The binder covers a surface of β-strands and loops, edged by a helix, on a bacterial DUF2442 domain-containing protein. It is an antibody Fv with chains VH and VL, each numbered sequentially. All structures and outcomes here are computational predictions, not experimental measurements.

Target: MYWDVVEARVLGTLEFAVTFADGLSGKVKILPTHLYGVFEKLRDPDFFKELRVTDGFVSWPGDIDIAPDAMYREIKSKGTWVLE

Starting design: VH: DVQLQESGPSLVKPSQTLSLTCSVTGDSIERYAWSWIRKFPGNRLEYMGYVDTFDYARYNPSLKSRISITRDTSKNQYYLDLNSVTTEDTATYYCANLALEYWGQGTLVTVSA VL: DIVLTQSPATLSVTPGNSVSLSCRASQSVGSRLHWYQQKSHESPRLLIKYASTRISGIPSRFSGSGSGTDFTLSINSVETEDFGMYFCQQSREFPYTFGGGTKLEIK

Predicted complex (target, then binder):
Amino acid sequence: MYWDVVEARVLGTLEFAVTFADGLSGKVKILPTHLYGVFEKLRDPDFFKELRVTDGFVSWPGDIDIAPDAMYREIKSKGTWVLE
Amino acid sequence: DVQLQESGPSLVKPSQTLSLTCSVTGDSIERYAWSWIRKFPGNRLEYMGYVDTFDYARYNPSLKSRISITRDTSKNQYYLDLNSVTTEDTATYYCANLALEYWGQGTLVTVSA
Amino acid sequence: DIVLTQSPATLSVTPGNSVSLSCRASQSVGSRLHWYQQKSHESPRLLIKYASTRISGIPSRFSGSGSGTDFTLSINSVETEDFGMYFCQQSREFPYTFGGGTKLEIK
């Protein structure tokens, strides 16, 4: 799908760049208010840097992932997706 | 409606730097990643690399020490620099979007003494 | 790097007959395999993306199938405009790679 993620890399604290299959690129910023449940682990910078792309998804170990279609829509519209 | 056009020299001497420009019309390059590809004599295609919206470039490891891909959003252009060329770099060079759906027409670069 | 092996290298066909072109990957690429046509003095033209999704404007006589390591491009009732080179390309793993091509020529 055109919203498949092809690359992601850490930009800084709770921030990563993403590139989609159609070439669209932008960034995601995760606010501390989003760090609950399975996302609580992302608070650890060493864990956050284990960001990877798996079959079109941004993910971390432990099946922590972010839906690429929602990410694509927000980045297409605004260039940045702020997860609250 | 996106169009890409390669430009640059058609002849480069060994040991020099091959420099090409891709001019993009019909849309802005700013928020997308853009690619360079080349086709050798004998119909072998090689993906060379891309540059993204943060000016981060990703290169084929076969070219890593010699290649640079950059861009200038104010001109809506992106560039290929390939250092220290040899006759084995003779190829048709294409610019394209990351999905490889929109291609320039290609430009033949011959590396010869 | 993932190696894509296309066969046959050359395929001679009489217009009106159907053909199948093969692309085999050295390791699984899932469905991230794409097909291109390139005629003399032209740029590559994307025909099929993600193994089986035909690009808008590509005639329905072109179809793709396969997943993992074995992929096929089928052309039903070849027309004279179809002659040229066909390449497969994988986008599963960087660097992206192309197959060596199949030349489709008139018999």
């Amino acid at each position: 799908m055109y919203w498949d993620v092809v690359e992601a890399r850490v930009l800084g604290t709770l921030e990563f760049a993403v590139t989609f299959a159609d070439g669209l690129s932008g960034k995601v910023k995760i606010l501390p208010t989003h760090l609950y449940g399975v996302f609580e682990k992302l608070r650890d910078p060493d864990f956050f840097k284990e960001l990877r792309v798996t079959d079109g998804f941004v993910s971390w170990p432990g099946d922590i992932d972010i839906a690429p279609d929602a990410m694509y829509r927000e980045i297409k519209s605004k260039g940045t997706w702020v997860l609250e | 409606d996106v169009q890409l056009q390669e430009s640059g020299p058609s002849l480069v001497k060994p040991s020099q730097t091959l420099s090409l420009t891709c001019s993009v019309t019909g849309d802005s390059i700013e928020r997308y990643a853009w690619s360079w590809i080349r086709k050798f004599p004998g119909n072998r295609l090689e993906y060379m690399g891309y540059v993204d919206t943060f000016d981060y470039a990703r290169y084929n490891p076969s070219l890593k020490s010699r290649i640079s891909i950059t861009r200038d959003t104010s001109k809506n252009q992106y560039y290929l620099d390939l250092n220290s060329v040899t006759t084995e770099d003779t190829a048709t060079y294409y610019c394209a979007n990351l999905a490889l759906e929109y291609w320039g027409q290609g430009t033949l670069v011959t590396v010869s003494a | 790097d993932i190696v894509l092996t296309q066969s046959p290298a050359t395929l001679s066909v009489t217009p009106g007959n159907s053909v199948s072109l093969s692309c085999r990957a050295s390791q699984s690429v899932g469905s991230r395999l794409h097909w291109y046509q390139q005629k003399s003095h032209e740029s590559p033209r994307l025909l099929i993306k993600y193994a089986s999704t035909r690009i808008s404007g590509i005639p329905s006589r072109f179809s793709g199938s396969g997943s993992g390591t074995d992929f096929t491009l089928s052309i039903n009732s070849v027309e004279t405009e179809d002659f040229g080179m066909y390449f497969c390309q994988q986008s599963r793993e960087f660097p992206y790679t192309f197959g060596g091509g199949t030349k489709l020529e008139i018999k």

At the start, VH CDR-H1 lies along target D22 to S25 and reaches the helix at I75 and K76. CDR-H2 meets target E7, R9, A17 and S25 to K27, while CDR-H3 rests against target G23. VL faces the acidic target residues D4 and D55.

Each variant is made from, and compared with, the parent sequence, meaning the best design so far. Binder residues are marked VH or VL.

## Variant 1: VH 101

Q: What does VH E101V, in CDR-H3, do to the design?

A: It ranks worse, and the parent sequence stays. Neither glutamate nor valine makes lasting contact with the target, although VL R32 stops packing against target D55. The effect may be indirect, and the contacts do not explain it well.

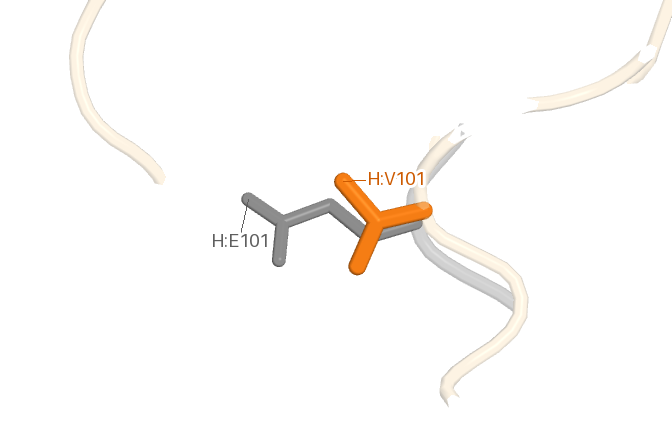
VH E101V has no target residue near enough to draw; close-ups show the old side chain in gray, the new in orange and target residues in blue. Throughout, dashed lines are the polar contacts of just the one model drawn; the discussion ignores those that don't recur across predictions.

## Variant 2: VH 54 and VL 50

Q: How does VH F54K in CDR-H2 fare together with VL Y50W in CDR-L2?

A: The pair is strongly disfavored by the calculation and is dropped. VH F54 lay against target A17, G26 and K27, while VL Y50 grazed target M1, D4 and A21. The variant cannot be placed reliably, so its contacts are unknown. A lysine near target R9 and K27 could be repelled, but the tryptophan may also be responsible.

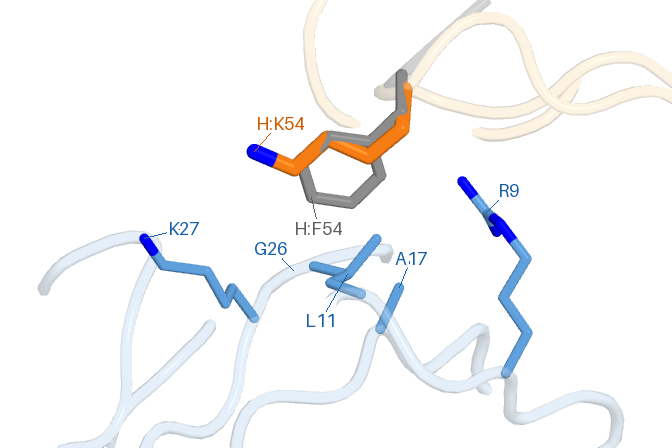
VH F54K is shown with target R9, L11, A17, G26 and K27.

## Variant 3: VL 50

Q: What happens with VL Y50K alone?

A: It ranks far worse and is discarded. The lysine replaces the tyrosine's faint contacts with a salt bridge to target D4. However, VL R32 loses its packing and backbone hydrogen bond with target D55, and VH R31 loses its bond to the backbone of target I75. A second positive charge may disturb VL R32, which already pairs with D4. A new salt bridge must be weighed against what it displaces.

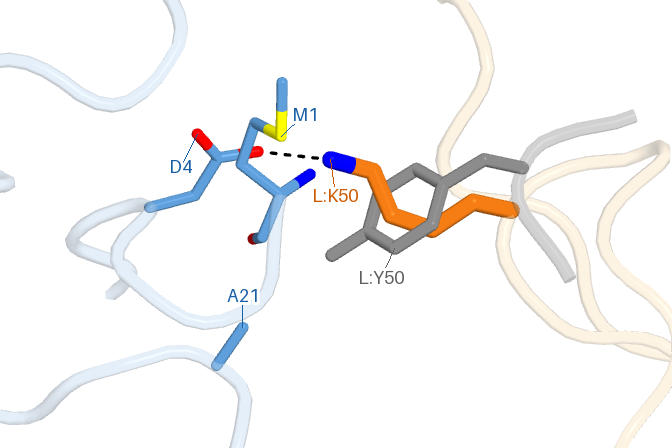
VL Y50K is shown with target M1, D4 and A21.

## Variant 4: VH 31

Q: How does VH R31N, in CDR-H1, compare with the parent sequence?

A: It underperforms in silico and is not kept. The main-chain hydrogen bond to target S25 survives, but the bonds to the backbone of target I75 and K76 disappear. Asparagine is probably too short to reach the end of the helix, where exposed carbonyls suit arginine's hydrogen-bond donors.

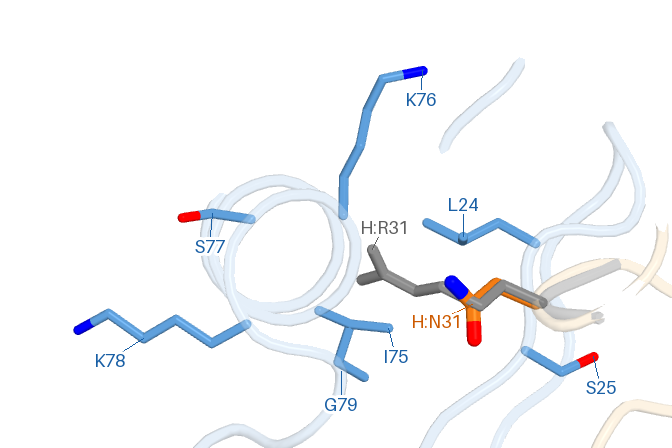
VH R31N is shown with target S25, I75, K76 and their neighbors.

## Variant 5: VH 33 and 52

Q: What follows from combining VH A33G in CDR-H1 with VH D52F in CDR-H2?

A: This is predicted to impair binding severely, so the parent sequence stands. VH A33 touched target G23 and shared a main-chain hydrogen bond with it, and VH D52 formed a salt bridge with target R9. No trustworthy model of the complex emerges. Phenylalanine cannot form that salt bridge and glycine may loosen the loop, but their effects cannot be separated.

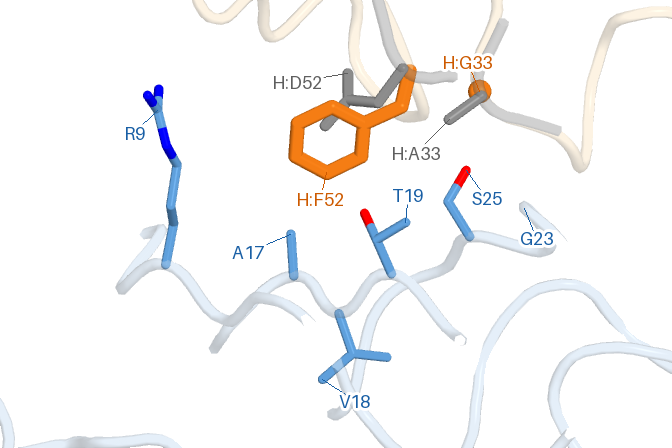
VH A33G and D52F are shown with target R9, T19, G23 and S25.

## Variant 6: VH 54 and 58

Q: What do VH F54M and R58M, both in CDR-H2, do together?

A: They rank worse, and neither is retained. VH M54 still lies against target A17 and K27 but misses G26. VH M58 only brushes target E7, giving up the arginine's salt bridge. Hydrogen bonds from VH Y50, VH R31 and VL R32 also go. Methionine offers neither a flat ring nor a charge, and either loss could matter.

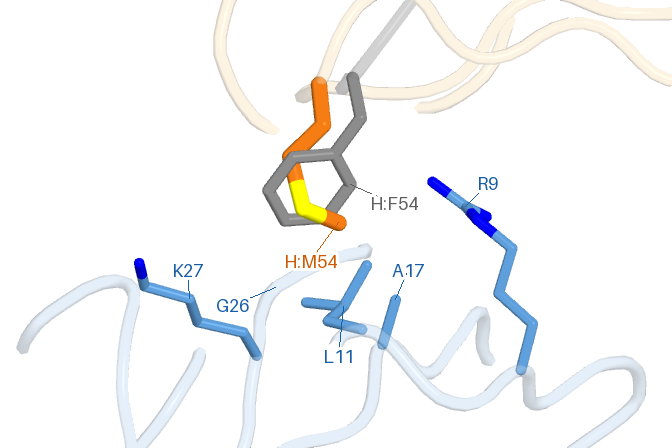
VH F54M is shown with target R9, L11, A17, G26 and K27.

## Variant 7: VH 98

Q: What is the effect of VH L98F, in CDR-H3?

A: It is predicted to improve binding and becomes the parent sequence. Leucine touched only target G23, whereas phenylalanine also reaches V6 and T19. Target E7 gains a hydrogen bond from VL Y96, while VH Y50 switches from bonding with E7 to packing against it. The contacts of VH A33's side chain with target G23 and of VH R31 with target I75 lapse. The broader ring probably covers enough additional nonpolar surface to outweigh these losses.

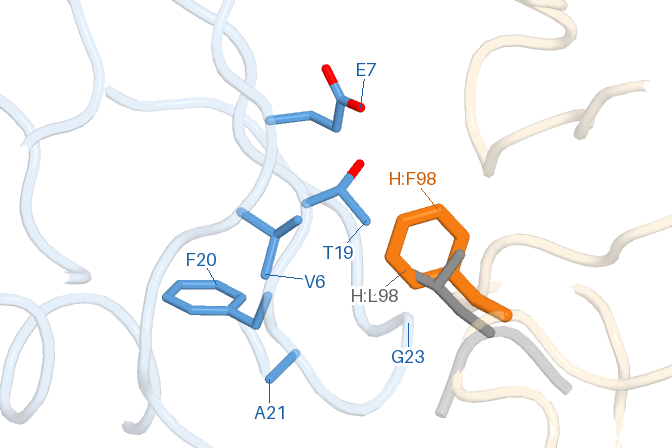
VH L98F is shown with target V6, E7, T19, A21 and G23.

## Variant 8: VH 53 and 57

Q: How do VH T53P and A57G, in CDR-H2, fare as a pair?

A: They outperform the parent sequence in silico, and both are carried forward. Proline sits against target S25 as threonine did, and VH 57 stays clear of the target, so contacts do not explain the gain. Proline restricts the backbone and glycine frees it, so either might help the loop adopt a suitable shape.

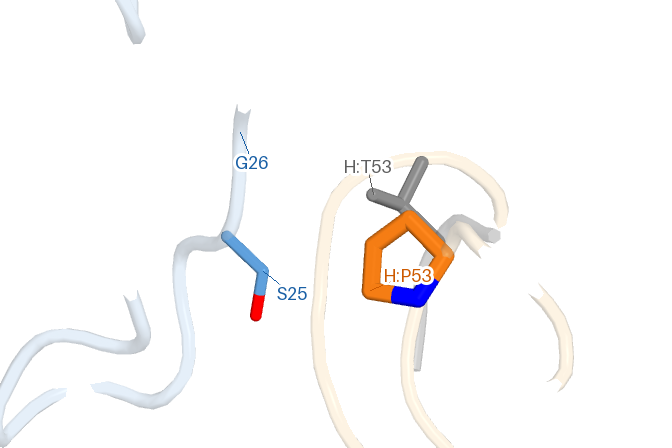
VH T53P is shown with target S25 and G26.

## Variant 9: VH 31 and 54

Q: What comes of pairing VH R31H with VH F54I?

A: The calculation disfavors the pair, which is set aside. Histidine keeps the main-chain bond to target S25 but loses the bond to the K76 backbone, as asparagine did. Isoleucine touches target L11 and K27, leaving A17 and G26, and VL R32 loses its salt bridge with target D4. Shorter reach at VH 31 and poorer fit at VH 54 are both plausible causes.

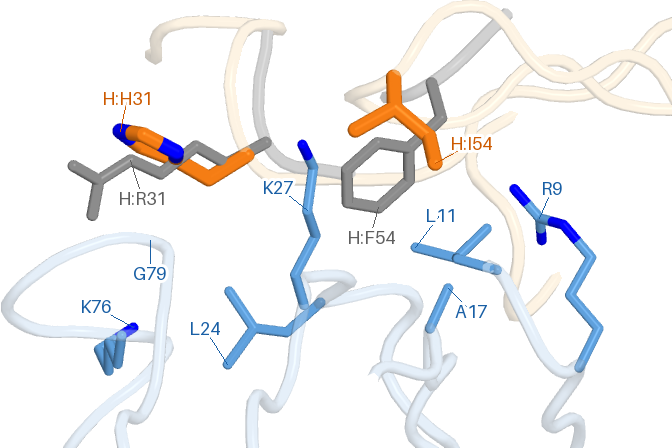
VH R31H and F54I are shown with target L11, A17, K27 and K76.

## Variant 10: VL 94

Q: What does VL F94L, in CDR-L3, change?

A: The design ranks about the same, and the parent sequence remains. Phenylalanine had no stable contact, and leucine merely skims target V6 and E7. VL Y96 gains packing with target V6 while VH R58 loses packing with target E7, so these shifts may cancel.

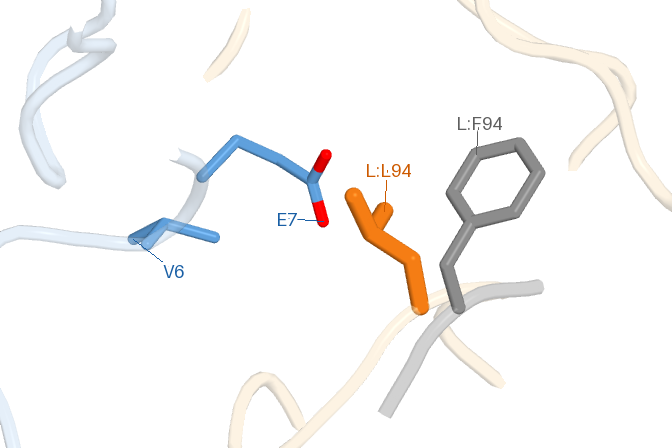
VL F94L is shown with target V6 and E7.

## Variant 11: VH 53

Q: How does VH P53N compare?

A: It ranks worse, so proline stays. Asparagine still lies against target S25 and even adds a hydrogen bond to its backbone. The contacts therefore do not account for the decline, which suggests that proline's control of loop shape is worth more than the added bond.

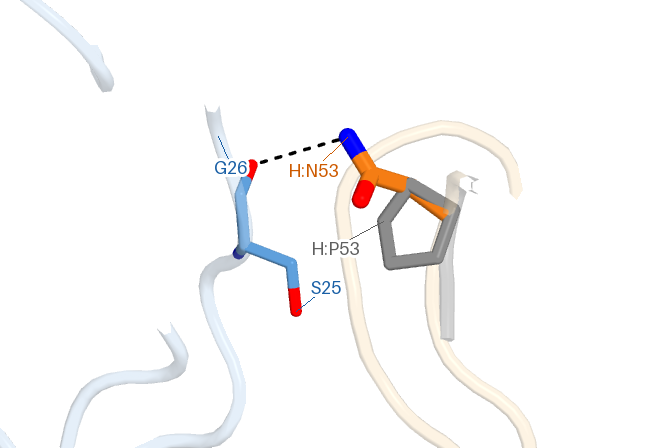
VH P53N is shown with target S25 and G26.

## Variant 12: VL 32 and 96

Q: What happens when VL R32L in CDR-L1 joins VL Y96E in CDR-L3?

A: The combination is predicted to impair binding and is not adopted. Leucine gives up the salt bridge with target D4, and glutamate loses the tyrosine's light touch on target V6. Neither finds a lasting contact. Removing a positive charge and adding a negative one probably suits this acidic region poorly, though neither edit can be singled out.

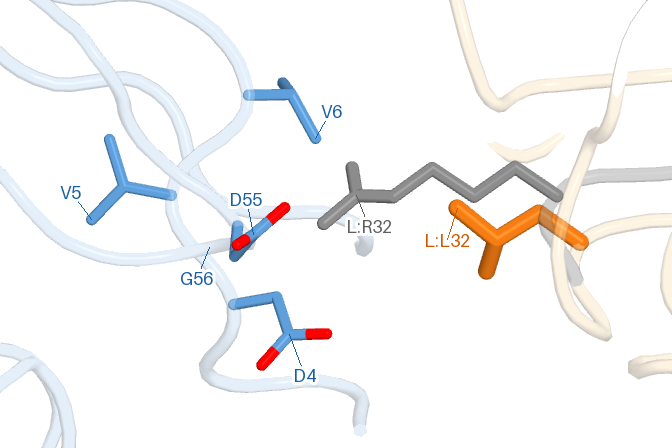
VL R32L is shown with target D4, V5, V6, D55 and G56.

## Variant 13: VH 101 and VL 55

Q: How does VH E101V fare alongside VL I55E, in CDR-L2?

A: The calculation finds little difference, and neither edit is kept. Neither position engages the target before or after, though VH R58 loses packing with target E7. VH E101V ranked worse alone, but the parent sequence has since changed, so this does not establish that VL I55E compensates.

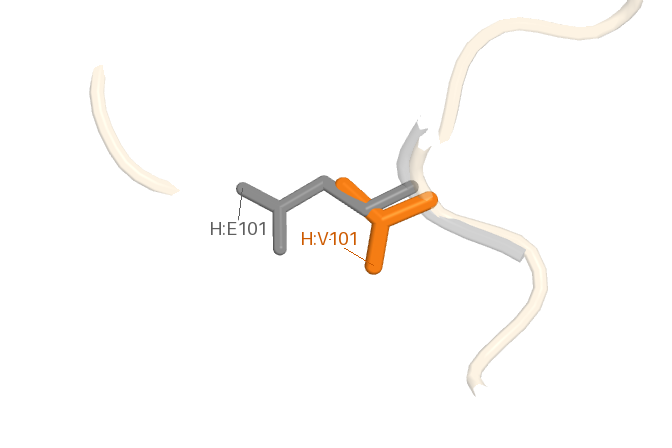
VH E101V is shown with no target residue close enough to draw.

## Variant 14: VL 32

Q: What does VL R32Y do by itself?

A: It performs about equally in silico, and arginine is retained. A hydrogen bond to target D4 takes the place of the salt bridge. A neutral donor that reaches the aspartate apparently serves as well as a charged one.

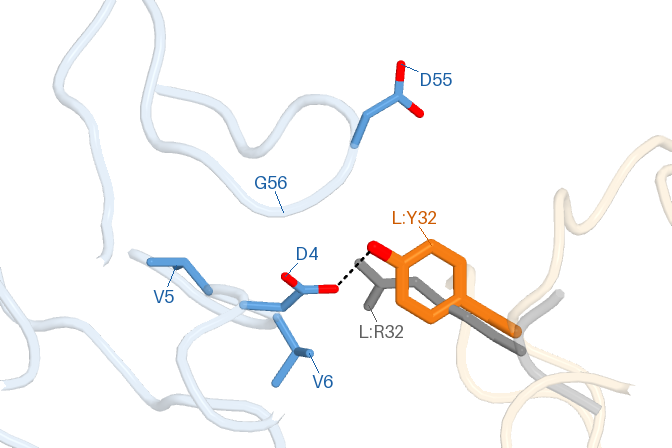
VL R32Y is shown with target D4, V5, V6, D55 and G56.

## Variant 15: VL 32 and 94

Q: What results from combining VL R32Y and F94L?

A: The ranking hardly moves, leaving the parent sequence in place. Tyrosine again bonds to target D4, and leucine grazes target E7. VH R31 regains its bond to the target I75 backbone and VH A33 its packing with target G23, without evident benefit.

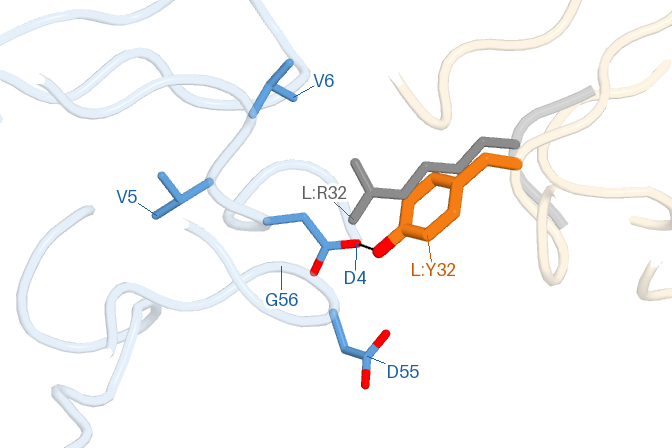
VL R32Y is shown beside target D4, with V5, V6, D55 and G56.

## Variant 16: VH 32

Q: What is the effect of VH Y32Q, in CDR-H1?

A: It is disfavored by the calculation, and tyrosine stays. The ring lay along target D22, G23 and L24, with a hydrogen bond to target K76. Glutamine keeps only G23. VH A99 picks up target D22, while VH R58 loses packing with target E7. A slender, flexible side chain probably cannot replace both the ring's surface and its hydroxyl.

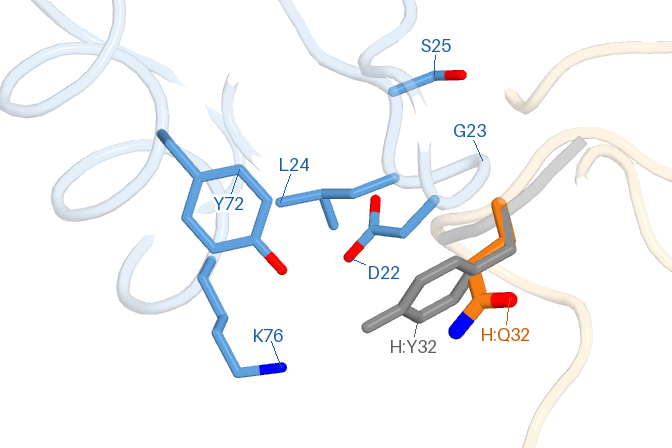
VH Y32Q is shown with target D22, G23, L24 and K76.

## The resulting design

The best design overall is variant 8, carrying VH T53P, A57G and L98F. It ranks better than the start, and its interface is modelled with confidence.

Final design: VH: DVQLQESGPSLVKPSQTLSLTCSVTGDSIERYAWSWIRKFPGNRLEYMGYVDPFDYGRYNPSLKSRISITRDTSKNQYYLDLNSVTTEDTATYYCANFALEYWGQGTLVTVSA VL: DIVLTQSPATLSVTPGNSVSLSCRASQSVGSRLHWYQQKSHESPRLLIKYASTRISGIPSRFSGSGSGTDFTLSINSVETEDFGMYFCQQSREFPYTFGGGTKLEIK

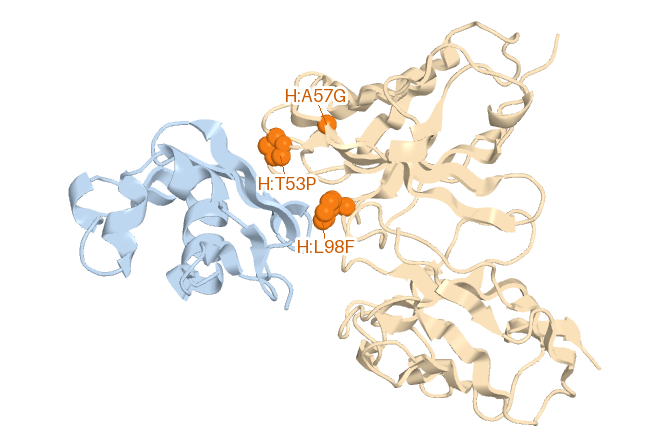
The final complex shows the target in pale blue, the binder in pale orange and the side chains that differ from the start as orange spheres.

## What this target wants

The predictions favor an interface carried mainly by VH, with aromatic rings around the target's G23 loop. VH F98 covers target V6, T19, A21 and G23, while VH Y32 lies along D22 to L24 and bonds to K76. VH R31 and A33 form main-chain bonds with target S25 and G23, and arginine's length at VH 31 appears useful for reaching the helix.

In CDR-H2, the calculations prefer proline at VH 53, here accompanied by glycine at VH 57. The best model also keeps VH F54 against target A17, G26 and K27, VH D52 and Y56 at target R9, and VH R58 and Y50 at target E7. Support for VH A33, D52, F54 and R58 comes only from paired edits, and VH Y50 and Y56 are untested.

On VL, the predictions accept arginine or tyrosine at position 32 as a partner for target D4, and phenylalanine or leucine at position 94. They argue against lysine at VL 50, shorter side chains at VH 31, glutamine at VH 32 and asparagine at VH 53. An added salt bridge or hydrogen bond is not by itself enough to improve predicted binding.